# Reading a Binding Site on a DUF7718 Domain, One Mutation at a Time

The target is a DUF7718 domain-containing protein from a Euryarchaeota archaeon; DUF marks a domain of unknown function. Every structure and every effect described here is computed, and none rests on a binding experiment.

Target sequence: MEEAERQTVWLRKTERVDSLRIIRDGRVRFYSYTYRVKDRGRWKPVVRWDNYDSQPHVDKYDENGGLIEQRPAMAKELKEVVHLATIFRRNLMAMDLAEL

The site lies mostly on β-strands. Leu20, Ile22 and Phe30 offer greasy surface, and Tyr52 adds an aromatic ring from a loop. Around them sit positive charges (Arg6, Arg36, Arg48) and negative ones (Asp50, Asp59), with Met1 and Glu2 at the chain's start.

The binder is a 72-residue minibinder with three helices.

Starting binder: MESRAEKRKKLRRIREVLAEELDDDHAVMLLYILNTGRKEAFERAVEFAAEDSPGKSKEEVRRAYERARRLL

A model of the two together, with the target as the first chain:
């Protein structure tokens, strides 16, 4: 039986990582870890790691929240995404995240 | 035959359609269900997305999903 779960890790009042996972047989089968920032009163995604098509990849978003890039990347765990977001913040947008 | 790049573009477009009505997090989750073909998980995923989406009913979520399914 598949179980879906949501978790939010608050980094700052205006920055968070949103986690959505589907777990089956004790294993994470689907994950989505999105670093979001609050800008002009609205929460906008900056970078997301997910595997919705069974291949880990990373997505980048423009200032309007539009998806502008999607590349293969290494699989990530929530702790890793939180760590990267805590350190690099909005600089994640400019980094070559496929190598991380 | 559909290349990996072509399939990825198609899935990305379907994700955008879903995101017009649903939170993007739920859009990728439901697209995962569509892409893996796990019919037994469909109702569970719809129920979860509705419970996790303020102001959305199960029927609204289901309609968005069925619309996306027709694009696949």
């Amino acid at each position: 039986m598949e179980e879906a779960e949501r978790q939010t890790v608050w980094l700052r009042k205006t920055e968070r990582v949103d986690s959505l996972r589907i777990i089956r047989d004790g294993r994470v089968r689907f994950y989505s870890y999105t670093y979001r920032v609050k800008d002009r009163g609205r929460w906008k995604p900056v970078v997301r790691w997910d595997n919705y098509d069974s291949q880990p990849h990373v997505d980048k978003y423009d200032e309007n929240g539009g998806l502008i890039e999607q590349r293969p990347a290494m699989a990530k765990e929530l702790k890793e995404v939180v760590h990267l977001a805590t350190i690099f913040r909005r600089n994640l947008m400019a980094m070559d995240l496929a190598e991380l | 035959m559909e290349s990996r790049a072509e399939k990825r573009k198609k899935l990305r477009r379907i994700r955008e359609v879903l995101a017009e009505e649903l939170d993007d997090d739920h859009a990728v989750m439901l697209l995962y269900i569509l892409n893996t073909g796990r019919k037994e998980a469909f109702e569970r995923a719809v129920e979860f997305a509705a419970e996790d989406s303020p102001g959305k009913s199960k029927e609204e979520v289901r309609r968005a999903y069925e619309r996306a399914r027709r694009l696949l």

Each mutant is compared with the template, the best design so far, and replaces it only if predicted binding is stronger.

## Helix 2 and the start of helix 3

The template has Tyr32 in the middle of helix 2. What does Tyr32Val do, trading an aromatic ring for a small aliphatic side chain?

Prediction: Tyr32Val makes predicted binding much weaker, so the template stays. Tyr32 packs against the target's Ile22, Arg29, Phe30 and Tyr52. The mutant yields no trustworthy pose, so its contacts cannot be read. Valine's lack of a ring to cover this mixed patch is a likely reason.

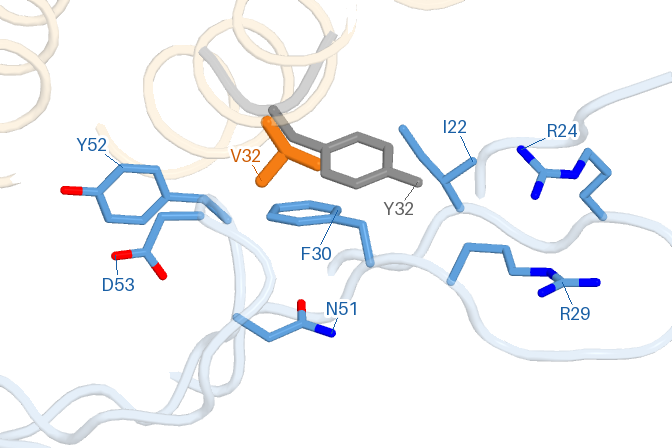
Tyr32Val, with the old side chain in gray, the new one in orange and target residues including Ile22, Arg29, Phe30 and Tyr52 in blue, laid onto the earlier design's pose. Here and below, any dashes link polar atoms that lie close in one sampled model; some don't hold up in repeat predictions, and the text doesn't count them.

Ala41 sits near the start of helix 3. What follows from Ala41Glu, which adds length and a negative charge?

Prediction: with Ala41Glu, predicted binding is much weaker, and the template is kept. Ala41 only grazes the target's Glu2, and the mutant's pose is too uncertain to interpret. Glu41 would probably bring a second negative charge close to Glu2, which is unfavorable.

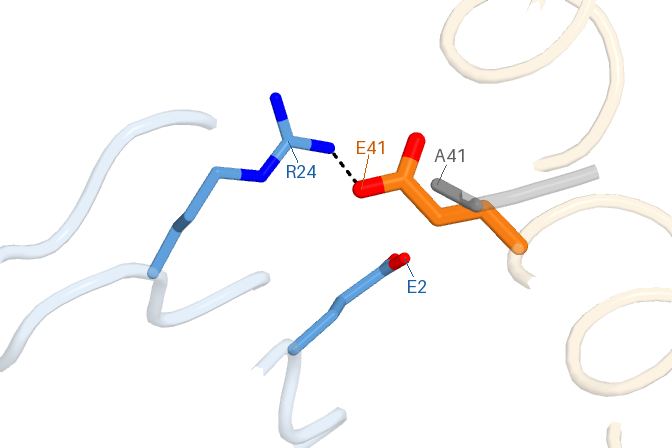
Close-up of Ala41Glu with the target's Glu2 and Arg24.

Leu31 is next to Tyr32 on helix 2. Does Leu31Val, a modest trim, matter?

Prediction: Leu31Val gives stronger predicted binding and becomes the new template. Both side chains pack on the target's Tyr52, while the binder's Arg8 gains packing on the target's Asp53. The shorter side chain may simply fit better beside Tyr52, though the contacts hardly change.

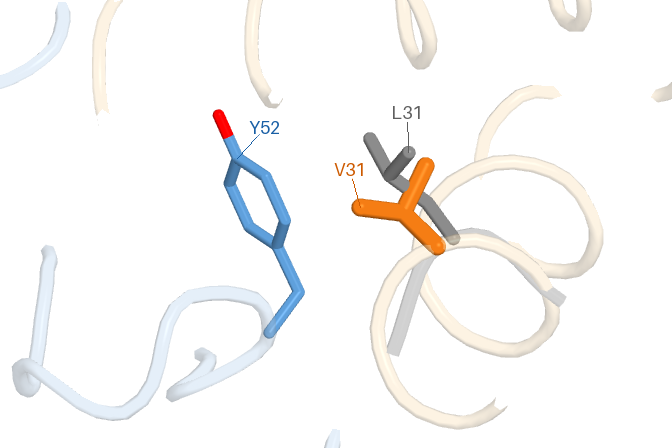
Close-up of Leu31Val beside the target's Tyr52.

Now two helix 2 mutations arrive together: Tyr32His, a smaller and more polar ring, and Thr36Ile, a greasier side chain. How does the pair fare?

Prediction: the Tyr32His and Thr36Ile mutant has much weaker predicted binding, and the template holds. Tyr32 has the same four partners as before, Thr36 has no steady target contact, and the mutant has no dependable pose. Histidine may cover the patch poorly, but the two effects cannot be separated.

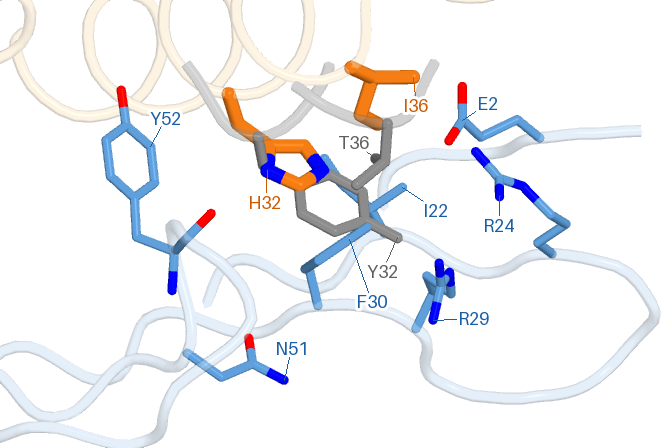
Close-up of Tyr32His and Thr36Ile with target residues including Ile22, Arg29, Phe30 and Tyr52.

## Helix 1 and the first half of helix 2

Arg15 lies in helix 1. What if Arg15Tyr swaps its positive charge for an aromatic ring?

Prediction: predicted binding is weaker with Arg15Tyr, which is not carried forward. Arg15 forms a salt bridge with the target's Asp59, hydrogen-bonds to its Tyr61 and Gln70, and packs on its Tyr52, despite the nearby like charge of Arg48. Tyr15 packs on the target's Leu67 instead. The binder's Arg12 also gains contact with Leu67, but its Arg8 loses packing on Asp53 and Gln55. Tyrosine probably falls short because it cannot pair with Asp59.

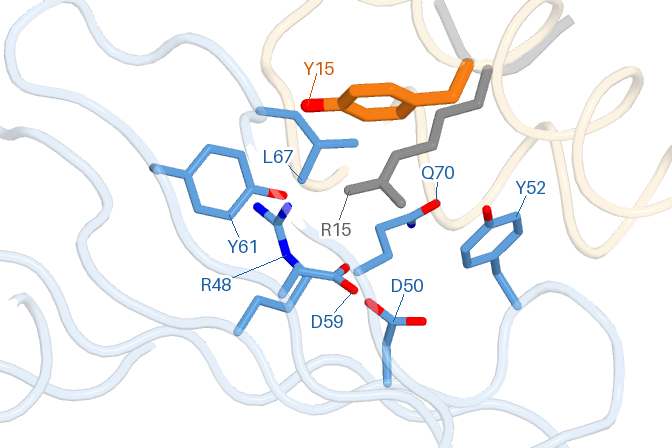
Close-up of Arg15Tyr with target residues including Arg48, Tyr52, Asp59 and Leu67.

Asp23 is in the loop before helix 2, and Asp25 is near that helix's start. What happens when Asp23Gly and Asp25Ile remove both negative charges?

Prediction: Asp23Gly with Asp25Ile leaves predicted binding much weaker, and the template remains. Asp23 has a salt bridge to the target's Arg36. Asp25 has salt bridges to Arg36 and Arg48 and a hydrogen bond to Thr34, although the target's Asp18 is close. No reliable pose emerges for the mutant. Losing charge partners for these arginines is the likely problem, but the share of each mutation is unknown.

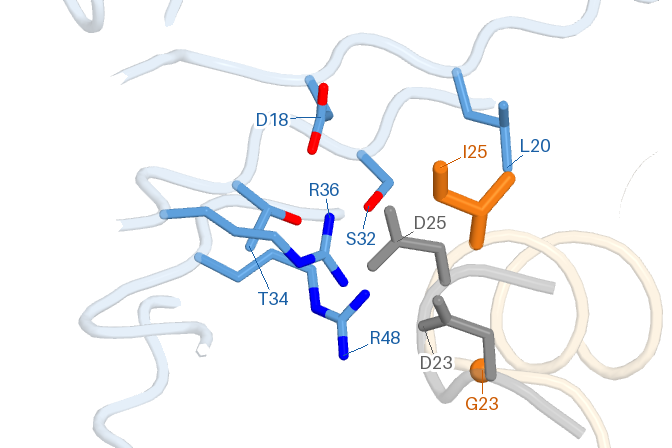
Close-up of Asp23Gly and Asp25Ile, laid onto the earlier design's pose, with target residues including Asp18, Thr34, Arg36 and Arg48.

What does Tyr32Pro do to the middle of helix 2?

Prediction: Tyr32Pro makes predicted binding much weaker, leaving the template in place. The packing on the target's Ile22, Arg29, Phe30 and Tyr52 has no readable replacement, as the pose is unreliable. Proline lacks the aromatic ring and also tends to disrupt helices.

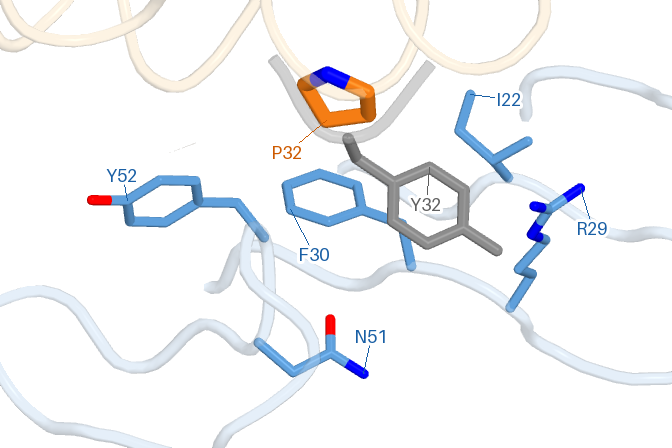
Close-up of Tyr32Pro with target residues including Ile22, Arg29, Phe30 and Tyr52.

Arg12 is one turn before Arg15 on helix 1. Is Arg12Tyr, from charged to aromatic, any different?

Prediction: Arg12Tyr leaves predicted binding about the same, so the template is retained. Arg12 has only light contact with the target's Tyr52, Leu67 and Gln70, whereas Tyr12 packs on Leu67. Elsewhere, the binder's Arg8 loses packing on Gln55. The small gain and loss may cancel.

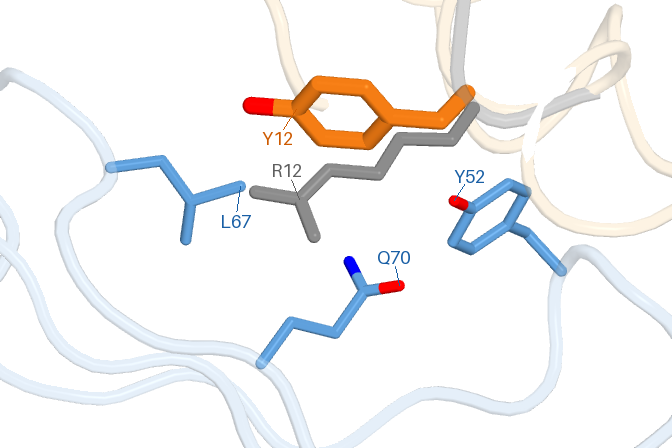
Close-up of Arg12Tyr with the target's Tyr52, Leu67 and Gln70.

## The surface around target Tyr52 and the loop before helix 3

Val31 now sits on helix 2. What does Val31Ile do by adding one carbon?

Prediction: predicted binding is weaker with Val31Ile, and Val31 stays in the template. Both side chains pack on the target's Tyr52, but the binder's Phe48 loses packing on the target's Arg6. The added bulk probably fits less well, in line with the result of Leu31Val.

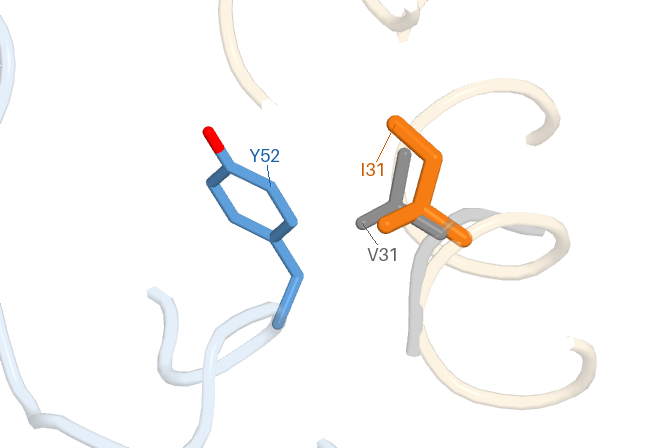
Close-up of Val31Ile beside the target's Tyr52.

Helix 1 takes two mutations: Arg8Tyr, which removes a charge, and Arg12Lys, which keeps one. What is the result?

Prediction: Arg8Tyr with Arg12Lys gives much weaker predicted binding, and neither is kept. Arg8 packs on the target's Asp53 and Gln55; Tyr8 keeps only Asp53. Lys12 still brushes Tyr52 and Gln70 but not Leu67. The binder's Arg4 gains a hydrogen bond to Gln55, while its Arg15 loses one to Gln70. Losing positive charge near Asp53 may hurt, but the pair is not separated and these contacts hardly explain so large a drop.

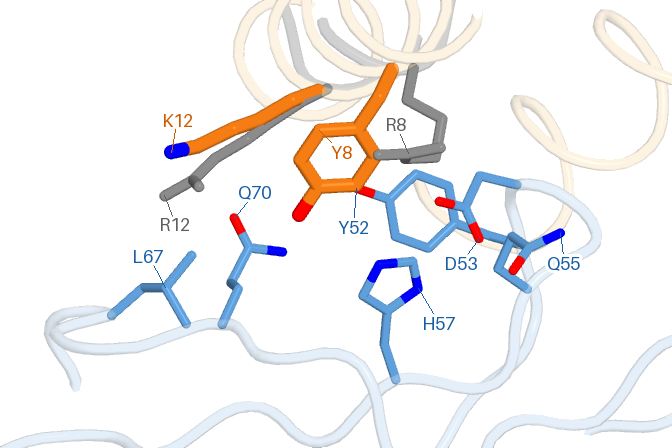
Close-up of Arg8Tyr and Arg12Lys with target residues including Tyr52, Asp53, Gln55 and Leu67.

How does Tyr32Ala, which cuts the side chain to a stub, behave?

Prediction: Tyr32Ala makes predicted binding weaker, and the template keeps its tyrosine. Ala32 still packs on the target's Phe30 and Tyr52 but loses Ile22 and Arg29. The binder's Asn35 gains a hydrogen bond to the backbone of Tyr52, while its Phe48 loses packing on Leu20. The missing ring fits the loss; why alanine does less harm than valine is unclear.

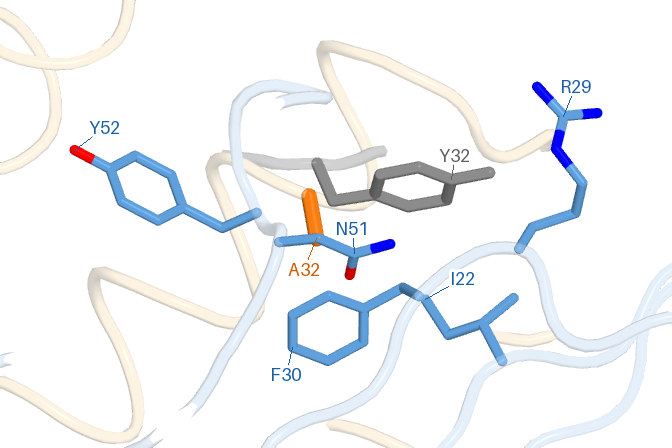
Close-up of Tyr32Ala with target residues including Ile22, Arg29, Phe30 and Tyr52.

Val28Ala shrinks a helix 2 side chain, and Arg38Asn removes a charge in the loop before helix 3. What do they do together?

Prediction: the Val28Ala and Arg38Asn mutant shows stronger predicted binding, and both mutations enter the template. Ala28 keeps Val28's packing on the target's Phe30 and Tyr52. Arg38 sits near the like charge of the target's Arg24; Asn38 has no steady contact. The binder's Arg15 gains a salt bridge with Asp50 but loses hydrogen bonds to Tyr61 and Gln70. Relief of the repulsion at Arg24 may help, though neither mutation can claim the credit alone.

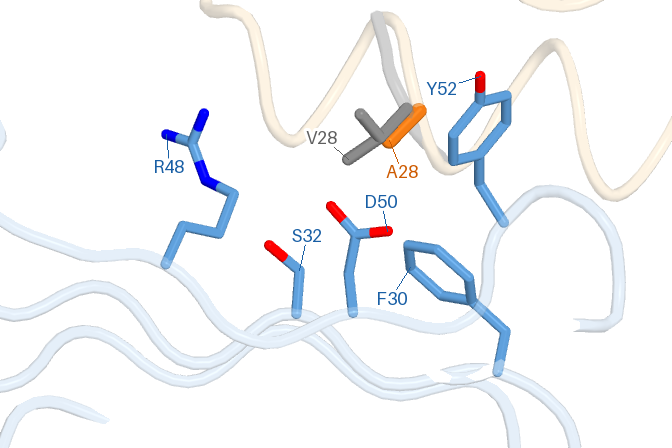
Close-up of Val28Ala with target residues including Phe30, Asp50 and Tyr52.

## The charged center and the helix 3 edge

What does Arg15Leu do, keeping bulk but dropping the charge?

Prediction: with Arg15Leu, predicted binding is much weaker, and the template is unchanged. Arg15 has salt bridges to the target's Asp50 and Asp59 and packs on Tyr52; Leu15 keeps only Tyr52. The binder's Asp25 gains a salt bridge with Arg36, which does not compensate. Two acids left without their partner are the probable cost.

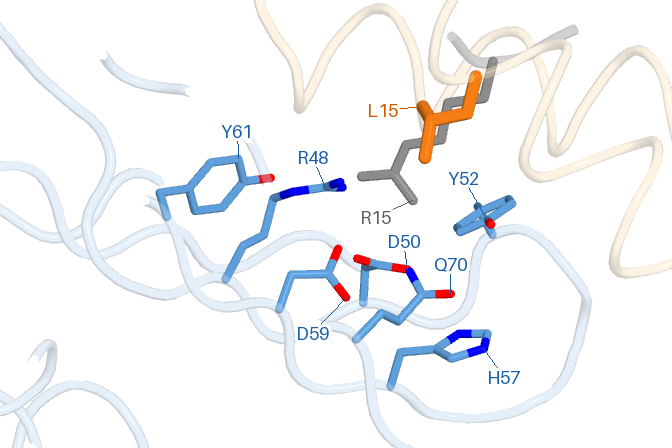
Close-up of Arg15Leu with target residues including Arg48, Asp50, Tyr52 and Asp59.

And Arg15Glu, which reverses the charge?

Prediction: Arg15Glu also makes predicted binding much weaker, and Arg15 remains. The salt bridges to the target's Asp50 and Asp59 have no readable successor, since the pose is not credible. A negative side chain would probably be repelled by those acids.

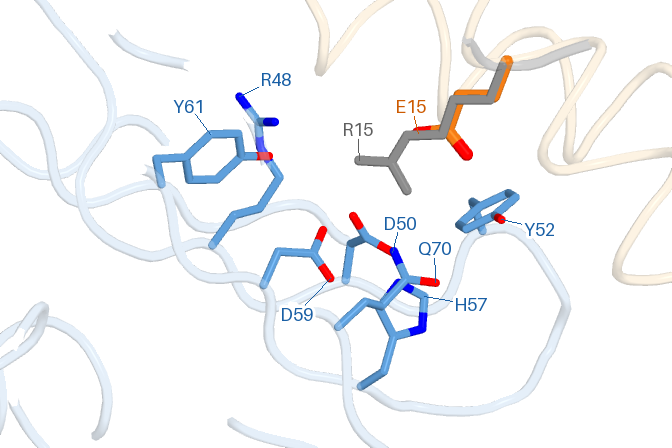
Close-up of Arg15Glu, laid onto the earlier design's pose, with target residues including Arg48, Asp50 and Asp59.

Ala28Phe puts a large ring on helix 2, while Arg44Asn removes a charge from helix 3. What is the combined effect?

Prediction: Ala28Phe with Arg44Asn leaves predicted binding much weaker, and both are dropped. Ala28 packs on the target's Phe30 and Tyr52, and Arg44 lightly touches Met1 and Glu2. The mutant's pose cannot be trusted. Phenylalanine may be too large for the space, but the pair leaves this unproven.

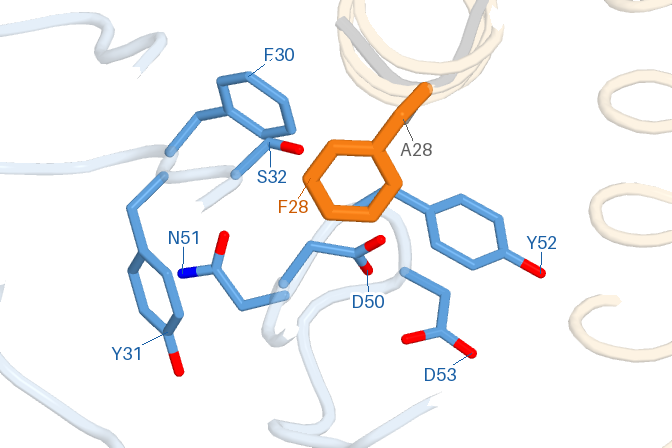
Close-up of Ala28Phe, laid onto the earlier design's pose, with target residues including Phe30, Asp50 and Tyr52.

Arg15Leu returns, joined by Phe48Tyr, which adds a hydroxyl on helix 3. What now?

Prediction: Arg15Leu with Phe48Tyr gives much weaker predicted binding, and the template stands. Phe48 packs on the target's Ala4, Glu5, Arg6 and Leu20, but no dependable pose shows what Tyr48 does. Arg15Leu alone is already as poor in rank, so the effect of Phe48Tyr stays unknown.

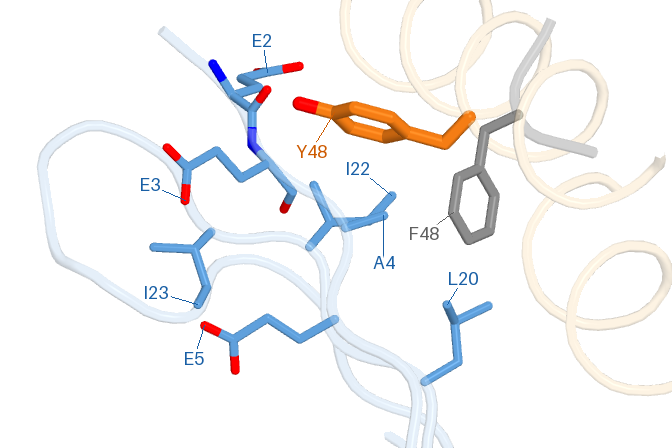
Close-up of Phe48Tyr with target residues including Ala4, Glu5 and Leu20.

## The binder's loops and the middle of helix 2

Ser53 is in the loop after helix 3. Can Ser53Thr, adding one methyl group, matter?

Prediction: Ser53Thr makes predicted binding much stronger and joins the template. Neither side chain has a steady target contact. Elsewhere, the binder's Asp25 trades a salt bridge with the target's Arg6 for one with Arg36 and packs on Arg48, and its His26 packs on Leu20, while Phe48 loses Leu20. These shifts do not clearly explain so large a gain.

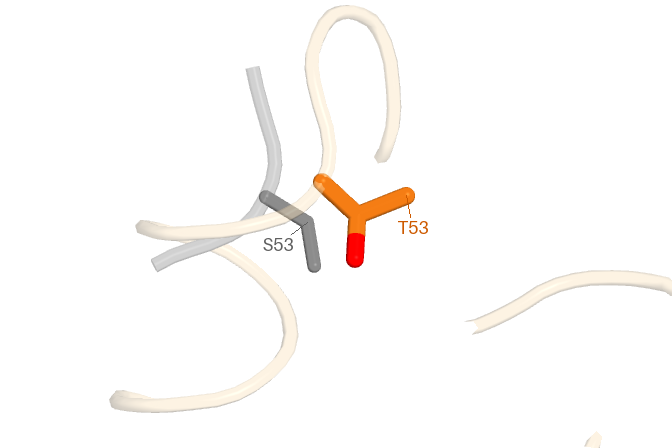
Close-up of Ser53Thr, with the old binder laid onto the new pose and no target residue close enough to be drawn.

Asn38 is in the loop before helix 3. What does Asn38His change?

Prediction: predicted binding is about the same with Asn38His, and Asn38 is retained. Both side chains hydrogen-bond to the target's Glu2 and pack on it; His38 also packs on Arg24. Keeping the polar contact with Glu2 probably accounts for the similar result.

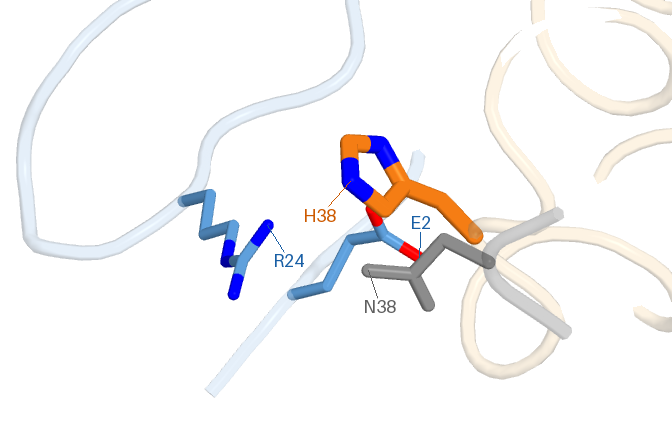
Close-up of Asn38His with the target's Glu2 and Arg24.

Could Tyr32Leu succeed, with a larger greasy side chain in place of the ring?

Prediction: Tyr32Leu makes predicted binding much weaker, and Tyr32 stays. Leu32 packs on the target's Ile22, Phe30 and Tyr52 but loses Arg29. The binder's Met29 also loses Phe30, and its Glu40 loses a hydrogen bond to the backbone of Glu2. Greasy bulk does not seem to replace the aromatic ring.

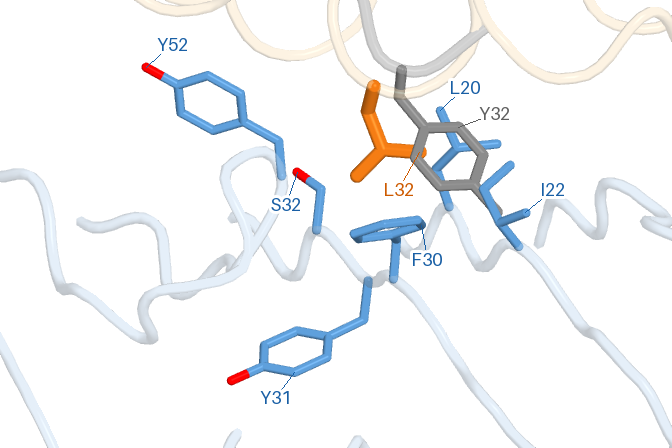
Close-up of Tyr32Leu, with the old binder laid onto the new pose, and target residues including Ile22, Phe30 and Tyr52.

## The best design and what this target wants

The best design carries Val28Ala, Leu31Val, Arg38Asn and Ser53Thr, and its predicted binding is much stronger than the starting binder's.

Final binder: MESRAEKRKKLRRIREVLAEELDDDHAAMLVYILNTGNKEAFERAVEFAAEDTPGKSKEEVRRAYERARRLL

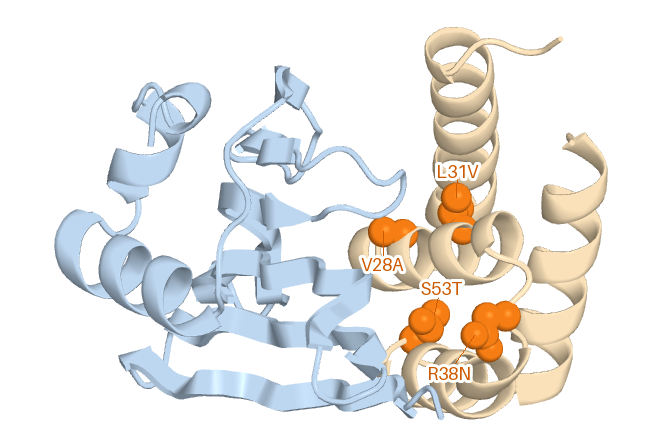
The whole final complex, with the target pale blue, the binder pale orange and the side chains that differ from the start shown as orange spheres.

The predictions favor an aromatic tyrosine at binder position 32, over the target's Ile22, Arg29, Phe30 and Tyr52. Every replacement tried there is weaker, though histidine was tested only alongside another mutation. Position 15 wants a positive charge facing Asp50 and Asp59; tyrosine, leucine and glutamate all do worse.

Beside Tyr52, compact side chains are favored. Valine at position 31 outranks both leucine and isoleucine. Alanine at position 28 sits in the best design, but its benefit was never isolated. Near the target's Arg36 and Arg48, acids at binder positions 23 to 25 look valuable, although only a double mutation tests this. Phe48 covers Ala4, Glu5 and Arg6, and its importance is likewise untested alone.

At the edge, position 38 accepts asparagine or histidine near Glu2, while a new acid at position 41 is best avoided. Position 12 tolerates tyrosine. Position 53 is a caution: a residue without target contact can still shift the prediction greatly, for reasons the contacts do not reveal.